# Minibinder design against a bacterial YCII-related domain-containing protein

Target sequence: MYYLLFYDYVEDILERRTPYRAEHLALAQAAHERGELLMVGALAEPVDGAVFIFKTESPEPIEAFVHNDPYVRHGLVTAWRIRPWTVVIGG

Starting binder sequence: SDEELVEELIEITRELMAIVSKEVDDEEDFDQLEMLAFKFFVEVVKWKLTKDPKMKKYFFKLVIQAFMVFYEKFIEIMEKEEAKKR

Folding the sequences together gives this model.
Amino acid sequence: MYYLLFYDYVEDILERRTPYRAEHLALAQAAHERGELLMVGALAEPVDGAVFIFKTESPEPIEAFVHNDPYVRHGLVTAWRIRPWTVVIGG
Amino acid sequence: SDEELVEELIEITRELMAIVSKEVDDEEDFDQLEMLAFKFFVEVVKWKLTKDPKMKKYFFKLVIQAFMVFYEKFIEIMEKEEAKKR
Repeated sequence: MYYLLFYDYVEDILERRTPYRAEHLALAQAAHERGELLMVGALAEPVDGAVFIFKTESPEPIEAFVHNDPYVRHGLVTAWRIRPWTVVIGG
Repeated sequence: SDEELVEELIEITRELMAIVSKEVDDEEDFDQLEMLAFKFFVEVVKWKLTKDPKMKKYFFKLVIQAFMVFYEKFIEIMEKEEAKKR
């Protein structure tokens, strides 16, 4: 099943993420290498959120990713949500 | 235990990156430290997820090596920053 994970960021995310970005990227990289995370990017102009594309059997691995993410733990993510996603083209 | 050591290295790396974010102004030096910390955290996650005892020993060695590479560069750059203040 494909899922979208949406993050909403604090306004000063680019400045505040600097001590946490290495760990954040490593969690994403490892999820990608496991085949769970297919793609992630920050929204741009402005940078106020991110969209992750997951392919997992259930939302639980995605919830675990969120709870381990230093961006979430340190309050850089003001809201997050997981939505199942029906892929028509590109899946 | 190996688990206790890895948790200590994780906390140390988090603390050192907090120092880096405050003290290192040179963009190339910051990017290099960020990349080395990233490599360390990647090895940590691989080690945590590995179930095979042989591969777990292998990844544990990589965790230690990645930390040592990060830490040596951290010291080098922090000595450079200290020299600038003199």

All structures and outcomes here are computed predictions, and none has been tested experimentally.

## Helix 2 and its neighbors

Trial 1 makes three mutations in the binder's helix 2: A37I, F41Q and V45Y. In the starting design, A37 grazes the target's A22, F41 lies against its A22 and E23, and V45 rests on its A30. The variant scores far below the starting design and is dropped. It has no reliably predicted position on the target. Larger side chains at 37 and 45 may crowd the helices apart, and glutamine lacks the broad ring of F41, but these effects cannot be separated.

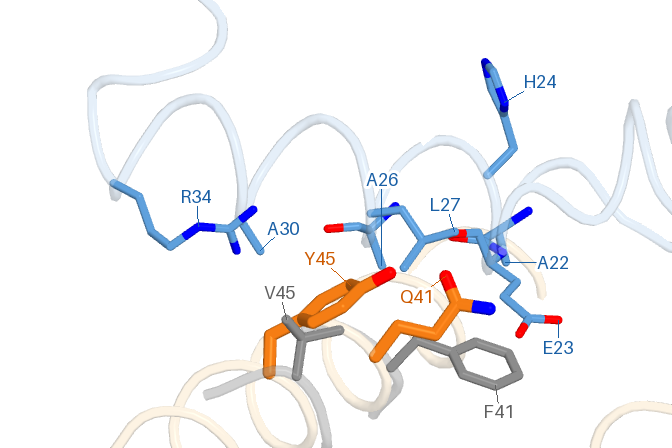
V45Y and F41Q overlaid on the earlier pose near target A22, E23, A26 and A30, with old side chains gray, new ones orange and target residues blue. Only one of the repeated predictions is pictured each time, with dashes for its possible hydrogen bonds; only those that persist from model to model count as bonds in the text.

Trial 2 combines S21V in helix 1 with E34Y and F41K in helix 2. The binder's S21 touches target T18 and P19, E34 contacts A22 and forms a salt bridge with R21, and F41 covers A22 and E23. Predicted binding is far worse, so the starting design stays. No dependable pose emerges. Tyrosine cannot supply the negative charge that pairs with target R21, and lysine replaces a flat, nonpolar surface with a flexible, charged one. Either could contribute.

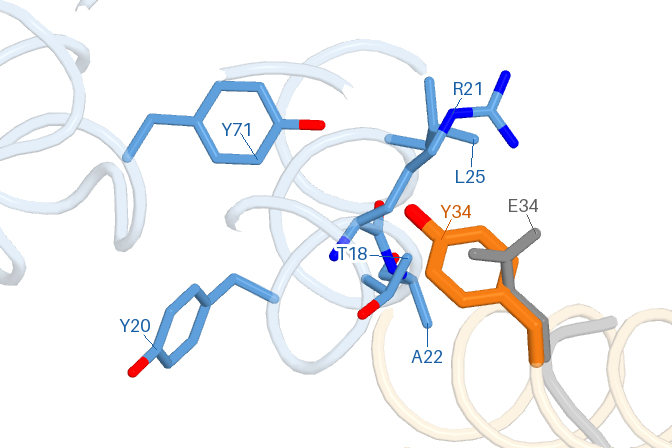
E34Y overlaid on the earlier pose, near target T18, R21, A22 and L25.

Trial 3 introduces L49D and K61N. The binder's L49 leans on target R34 from helix 2, while K61, in helix 3, has no lasting contact with the target. This pair scores above the starting design, and both mutations are carried forward. D49 forms a salt bridge with target R34, and N61 stays out of the interface. Giving an exposed arginine an opposite charge is a plausible source of the gain, although neither mutation is tried alone.

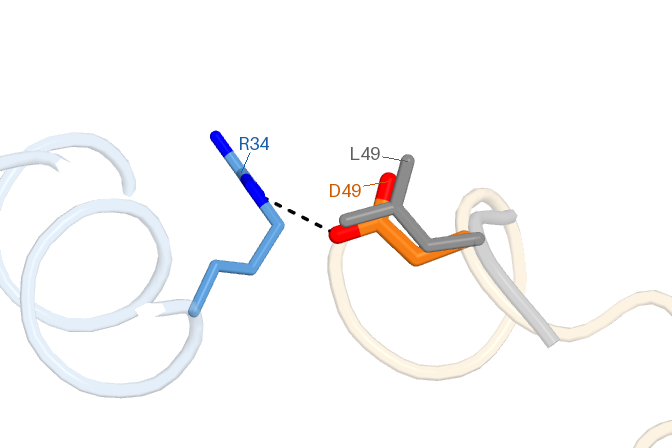
L49D beside target R34.

Trial 4 makes the single mutation F41R, replacing the binder ring that lies over target A22 and E23. The variant is predicted to bind far worse than the best design so far and is discarded. Its placement on the target becomes uncertain. Arginine could in principle pair with E23, but the result suggests that this site is better served by a compact ring lying across the alanine and the nonpolar stem of the glutamate.

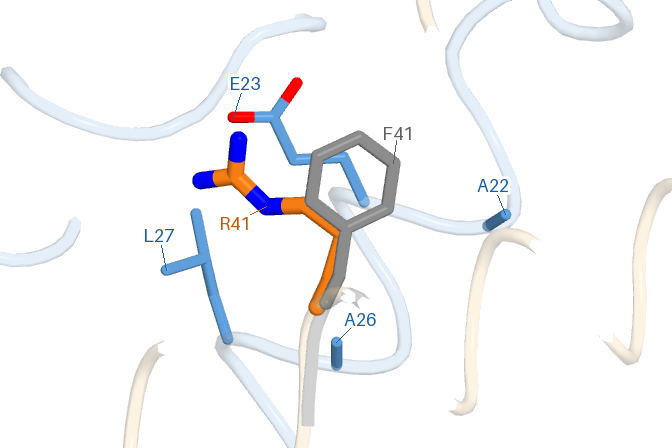
F41R overlaid on the earlier pose, with target A22, E23, A26 and L27.

Trial 5 tries A37Q, F41L and V45I. The original binder residues are in light contact with target A22, against A22 and E23, and against A30, respectively. Together the mutations score far below the best design so far, and none is kept. The complex cannot be modelled with confidence. Leucine and isoleucine preserve nonpolar character, so shape may be the problem: leucine is not flat, and both glutamine and isoleucine need more room than the residues they replace.

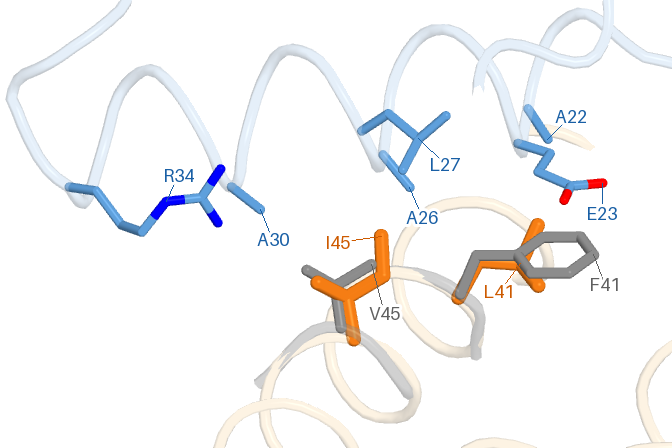
F41L and V45I near target A22, E23, A26 and A30.

Trial 6 pairs F38I with K46S. The binder's F38 spans target A22, L25, A26 and Q29, whereas K46 only brushes E33. Predicted binding is far worse, and the pair is set aside. I38 still reaches target A22 and L25 but loses A26 and Q29, and S46 makes no stable contact. The shorter, branched isoleucine probably covers too little of the target helix, though losing the lysine near E33 may also matter.

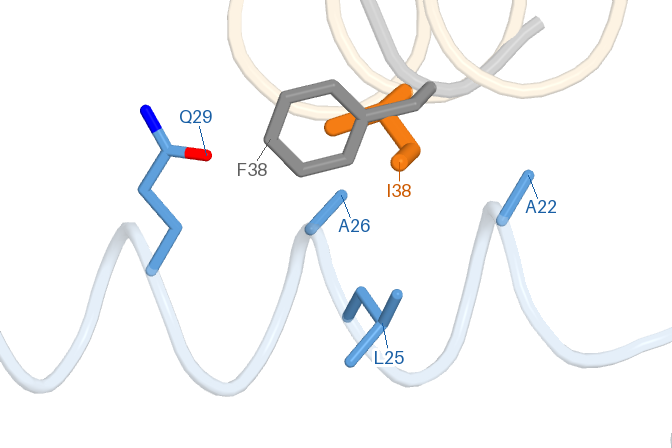
F38I with target A22, L25, A26 and Q29.

## Around target T18, P19 and A22

Trial 7 changes helix 1 with R14K and A18G. The binder's R14 makes a salt bridge with target E23, and A18 sits at the edge of P19. The result falls far below the best design so far, which is retained. K14 only skims target P19, E23 and H74, without the salt bridge. G18 remains marginally in contact with P19, and binder S21 loses its hold on that proline. Positive charge alone may not replace arginine's reach and hydrogen bonding, and glycine could also loosen the helix.

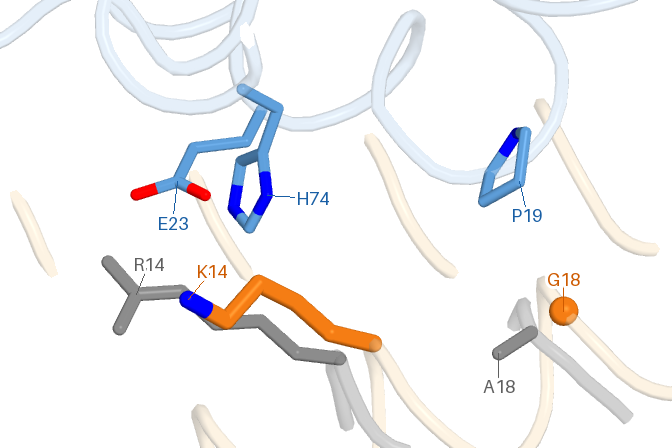
R14K and A18G near target P19, E23 and H74.

Trial 8 tests F30W, enlarging the binder ring that rests on target T18. The variant is predicted to bind worse and is not kept. W30 still lies against T18 and gains no other partner. The contacts do not explain the decline, though the larger ring may be harder to accommodate.

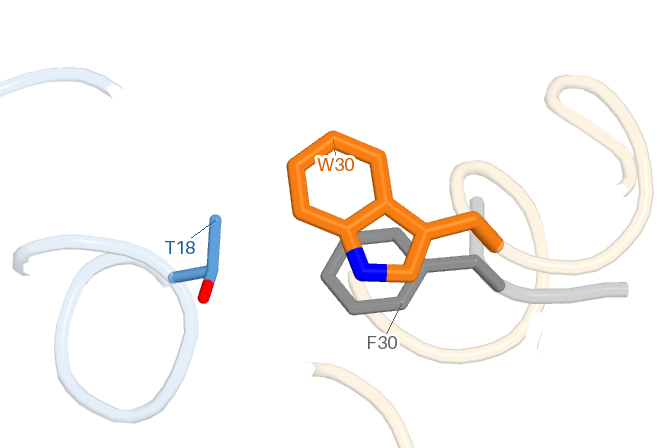
F30W next to target T18.

Trial 9 brings together R14F, M17L and E34A. The binder's R14 and E34 form salt bridges with target E23 and R21, respectively, and M17 contacts P19. This combination scores far below the best design so far and is dropped. The prediction settles on no trustworthy pose. Removing both charge pairs is a likely cause, since they probably help orient the binder. The effect of M17L cannot be read from this group.

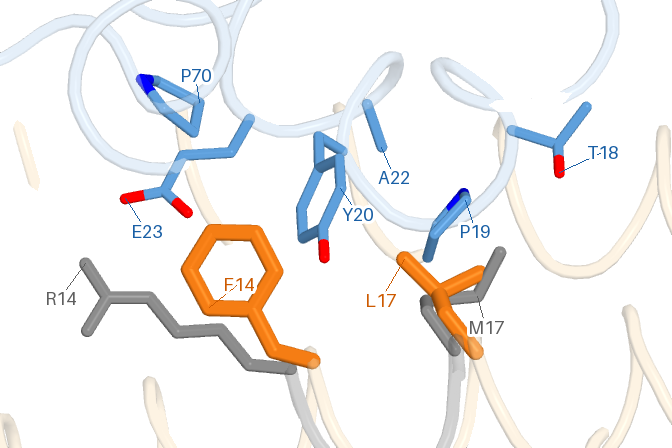
R14F and M17L overlaid on the earlier pose, near target T18, P19, Y20 and E23.

Trial 10 makes A37D, at a binder alanine that just reaches target A22. Predicted binding becomes far worse, so the alanine stays. The variant has no well-defined docking position. There is probably little room beyond a methyl group here, and aspartate would also bring a poorly solvated negative charge close to target E23.

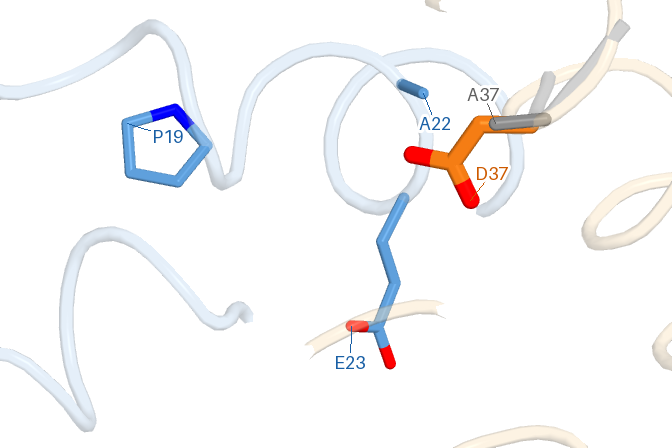
A37D overlaid on the earlier pose, with target P19, A22 and E23.

## The periphery and the central face

Trial 11 introduces I10T in helix 1, where the binder's isoleucine has no persistent target contact. It scores above the best design so far and is carried forward. T10 does not engage the target either, so the contacts offer no explanation. A smaller, more polar side chain might subtly change how the binder's helices sit together.

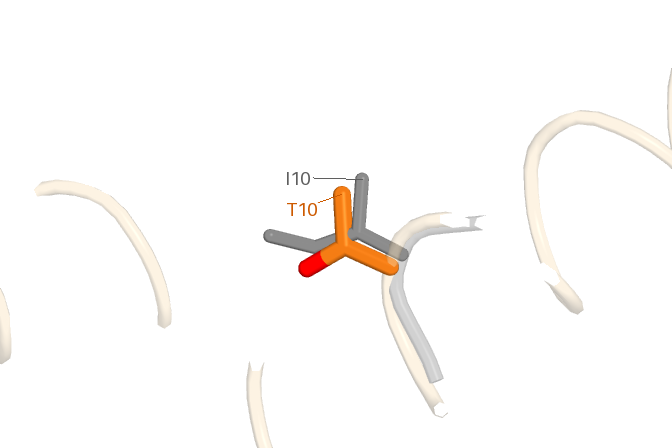
I10T, with no target residue close enough to show.

Trial 12 tests E72N in the binder's helix 3, at a residue with no regular partner on the target. Predicted binding is about the same, and the mutation is not adopted. N72 also stays clear of the target, while binder V42 loses contact with target Q29. Neither that contact nor the charge at binder position 72 appears to matter much.

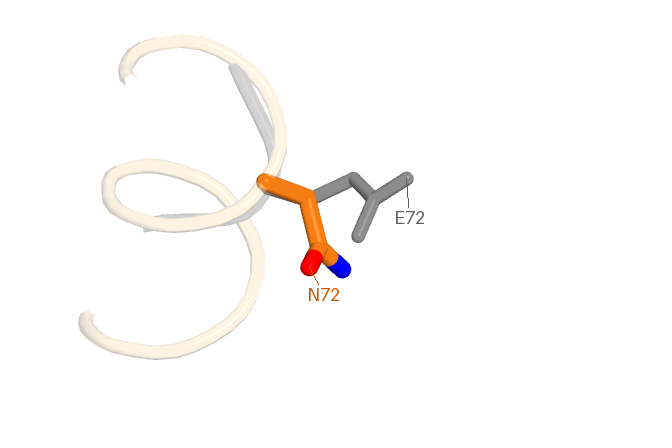
E72N, with no target residue near enough to draw.

Trial 13 combines R14I, E34Q and F41Y. These replace the binder's salt-bridge partners for target E23 and R21, along with the ring over A22 and E23. The variant lands far below the best design so far and is discarded.

I14 now contacts target Y20, Q34 only grazes T18, R21 and A22, and Y41 keeps the contacts of phenylalanine. Binder A18 gains contact with target P19, while binder S21 loses P19 and binder V42 loses Q29. The two missing salt bridges are the likeliest explanation, although a cost from the tyrosine hydroxyl cannot be excluded.

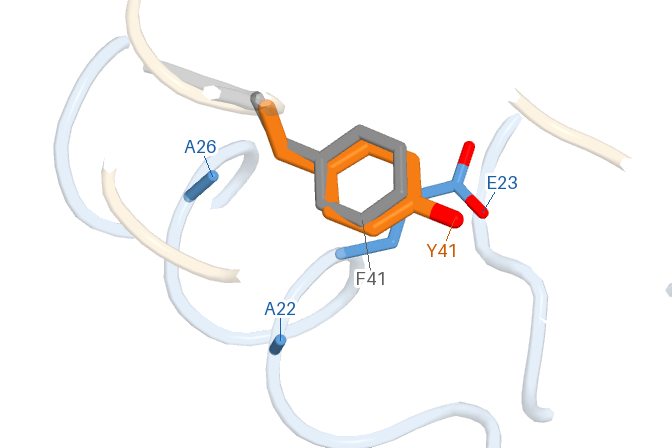
F41Y with target A22, E23 and A26.

Trial 14 makes K48R, at a helix 2 position of the binder that holds no steady contact with the target. It scores level with the best design so far, which stays unchanged. R48 finds no partner either, as might be expected for an exchange of positive residues outside the interface.

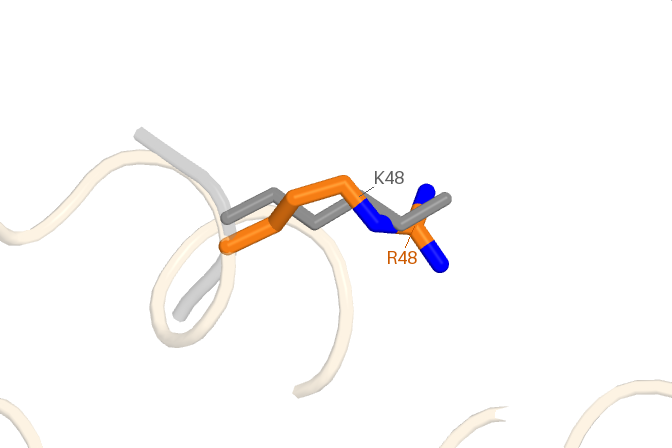
K48R, with no target residue within drawing distance.

## The target's P19 loop and adjoining helix

Trial 15 makes M17L, S21G and K48R. The binder's M17 lies against target P19, S21 contacts T18 and P19, and K48 is outside the interface. The variant is predicted to bind better than the best design so far, and all three mutations are carried forward.

L17 keeps the contact with target P19, G21 only brushes T18, and R48 remains unpaired. Binder R14 now also lies against target P19 and Y20, and binder A18 closes onto P19. In helix 2, binder E34 and F38 lose contact with target A22, and binder V42 loses Q29. More compact residues at 17 and 21 may let helix 1 settle closer around the proline. Since K48R alone made no clear difference, the helix 1 pair probably accounts for the gain, but their separate shares are unknown.

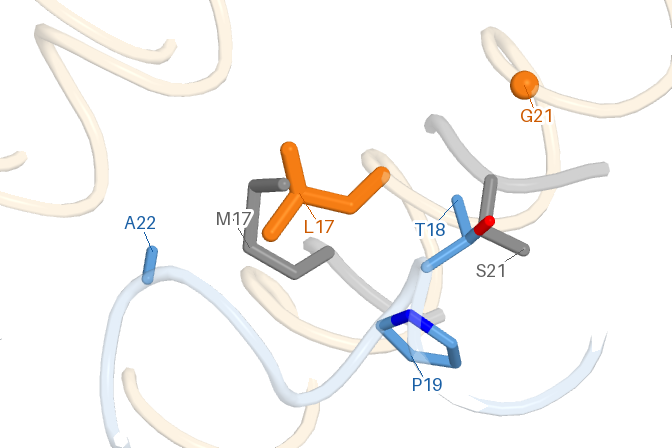
M17L and S21G near target T18, P19 and A22.

Trial 16 pairs E34I with A37L. The binder's E34 lies along target R21 and forms a salt bridge with it, and A37 lightly contacts A22. The pair scores far below the best design so far and is dropped. No reliable binding arrangement is predicted. Extra nonpolar surface does not seem to compensate for removing the charge pair and crowding the space beside target A22.

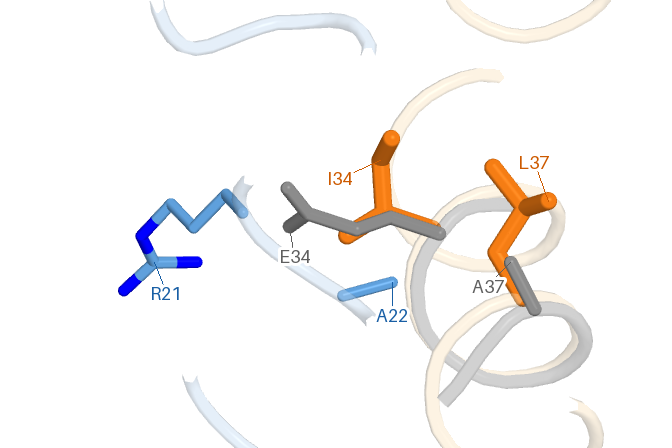
E34I and A37L overlaid on the earlier pose, with target R21 and A22.

Trial 17 tests F30H at the binder's contact with target T18. Predicted binding is worse, and phenylalanine stays. H30 makes only slight contact with T18, and binder R14 loses its contact with target P19. With tryptophan also scoring lower, the site seems to suit phenylalanine's intermediate size and fully nonpolar ring.

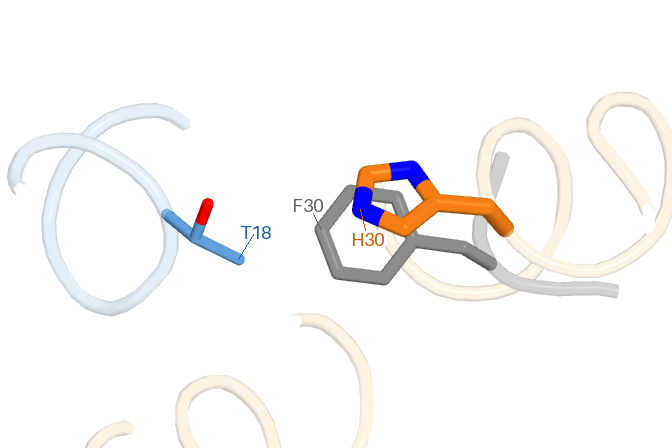
F30H beside target T18.

Trial 18 makes F41H, changing the binder ring that covers target A22 and E23. The variant scores about the same as the best design so far and is not adopted. H41 preserves both contacts. Set against the result for F41R, this suggests that a compact, flat ring matters more here than a strictly nonpolar side chain.

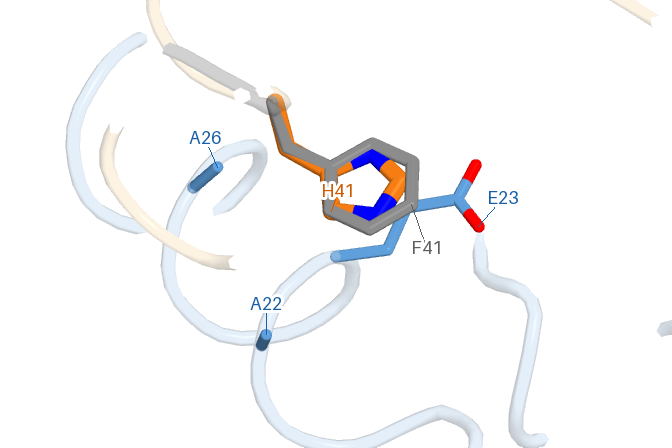
F41H with target A22, E23 and A26.

Trial 19 combines L17H and F30M, at binder residues that rest on target P19 and T18, respectively. The variant is predicted to bind far worse, and neither mutation is kept. H17 contacts both T18 and P19, while M30 hardly reaches T18. A polar ring may suit the proline less well than leucine does, and flexible methionine may cover the threonine poorly. The two effects are not separated.

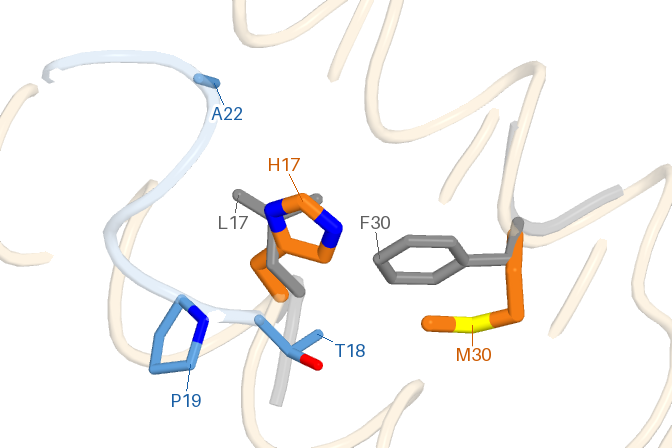
L17H and F30M near target T18, P19 and A22.

## What the predictions favor at this target

The best design overall comes from trial 15 and carries I10T, M17L, S21G, K48R, L49D and K61N. It scores far above the starting design, and its interface is predicted with confidence.

Final binder sequence: SDEELVEELTEITRELLAIVGKEVDDEEDFDQLEMLAFKFFVEVVKWRDTKDPKMKKYFFNLVIQAFMVFYEKFIEIMEKEEAKKR

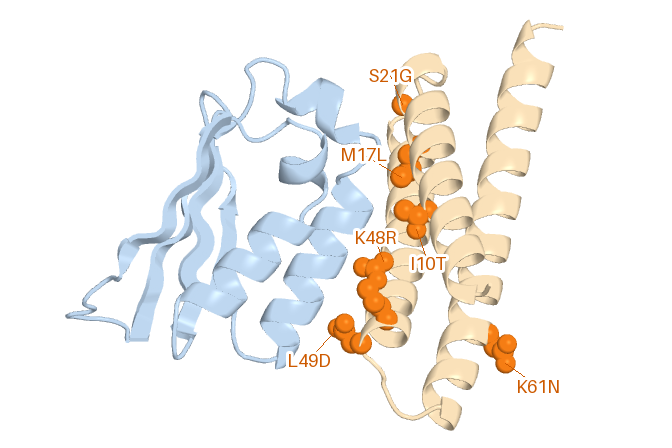
The whole final complex, with the target pale blue, the binder pale orange and side chains that differ from the start as orange spheres.

The predictions favor a closely fitting, mostly nonpolar face supported by two salt bridges, binder R14 to target E23 and binder E34 to target R21. Every variant that changes either residue scores far lower, though always with other mutations present. An acid at binder position 49 accompanies a gain, but its bridge to target R34 is not among the final design's main contacts.

Around target P19, the favored binder residues are compact: L17 and A18 against the proline, with G21 nearby. Target T18 is best matched by phenylalanine at binder position 30. Along the target helix, binder F38 covers L25, A26 and Q29, binder V42 meets A26, and position 41 needs a flat ring over A22 and E23, with phenylalanine and histidine doing about equally well.

The predictions argue against arginine at binder position 41 and against tryptophan or histidine at 30. They also disfavor aspartate, and probably anything larger than alanine, at 37. On the evidence of combined mutations, it is safer to avoid shrinking the binder's F38 or giving up either of its central salt bridges.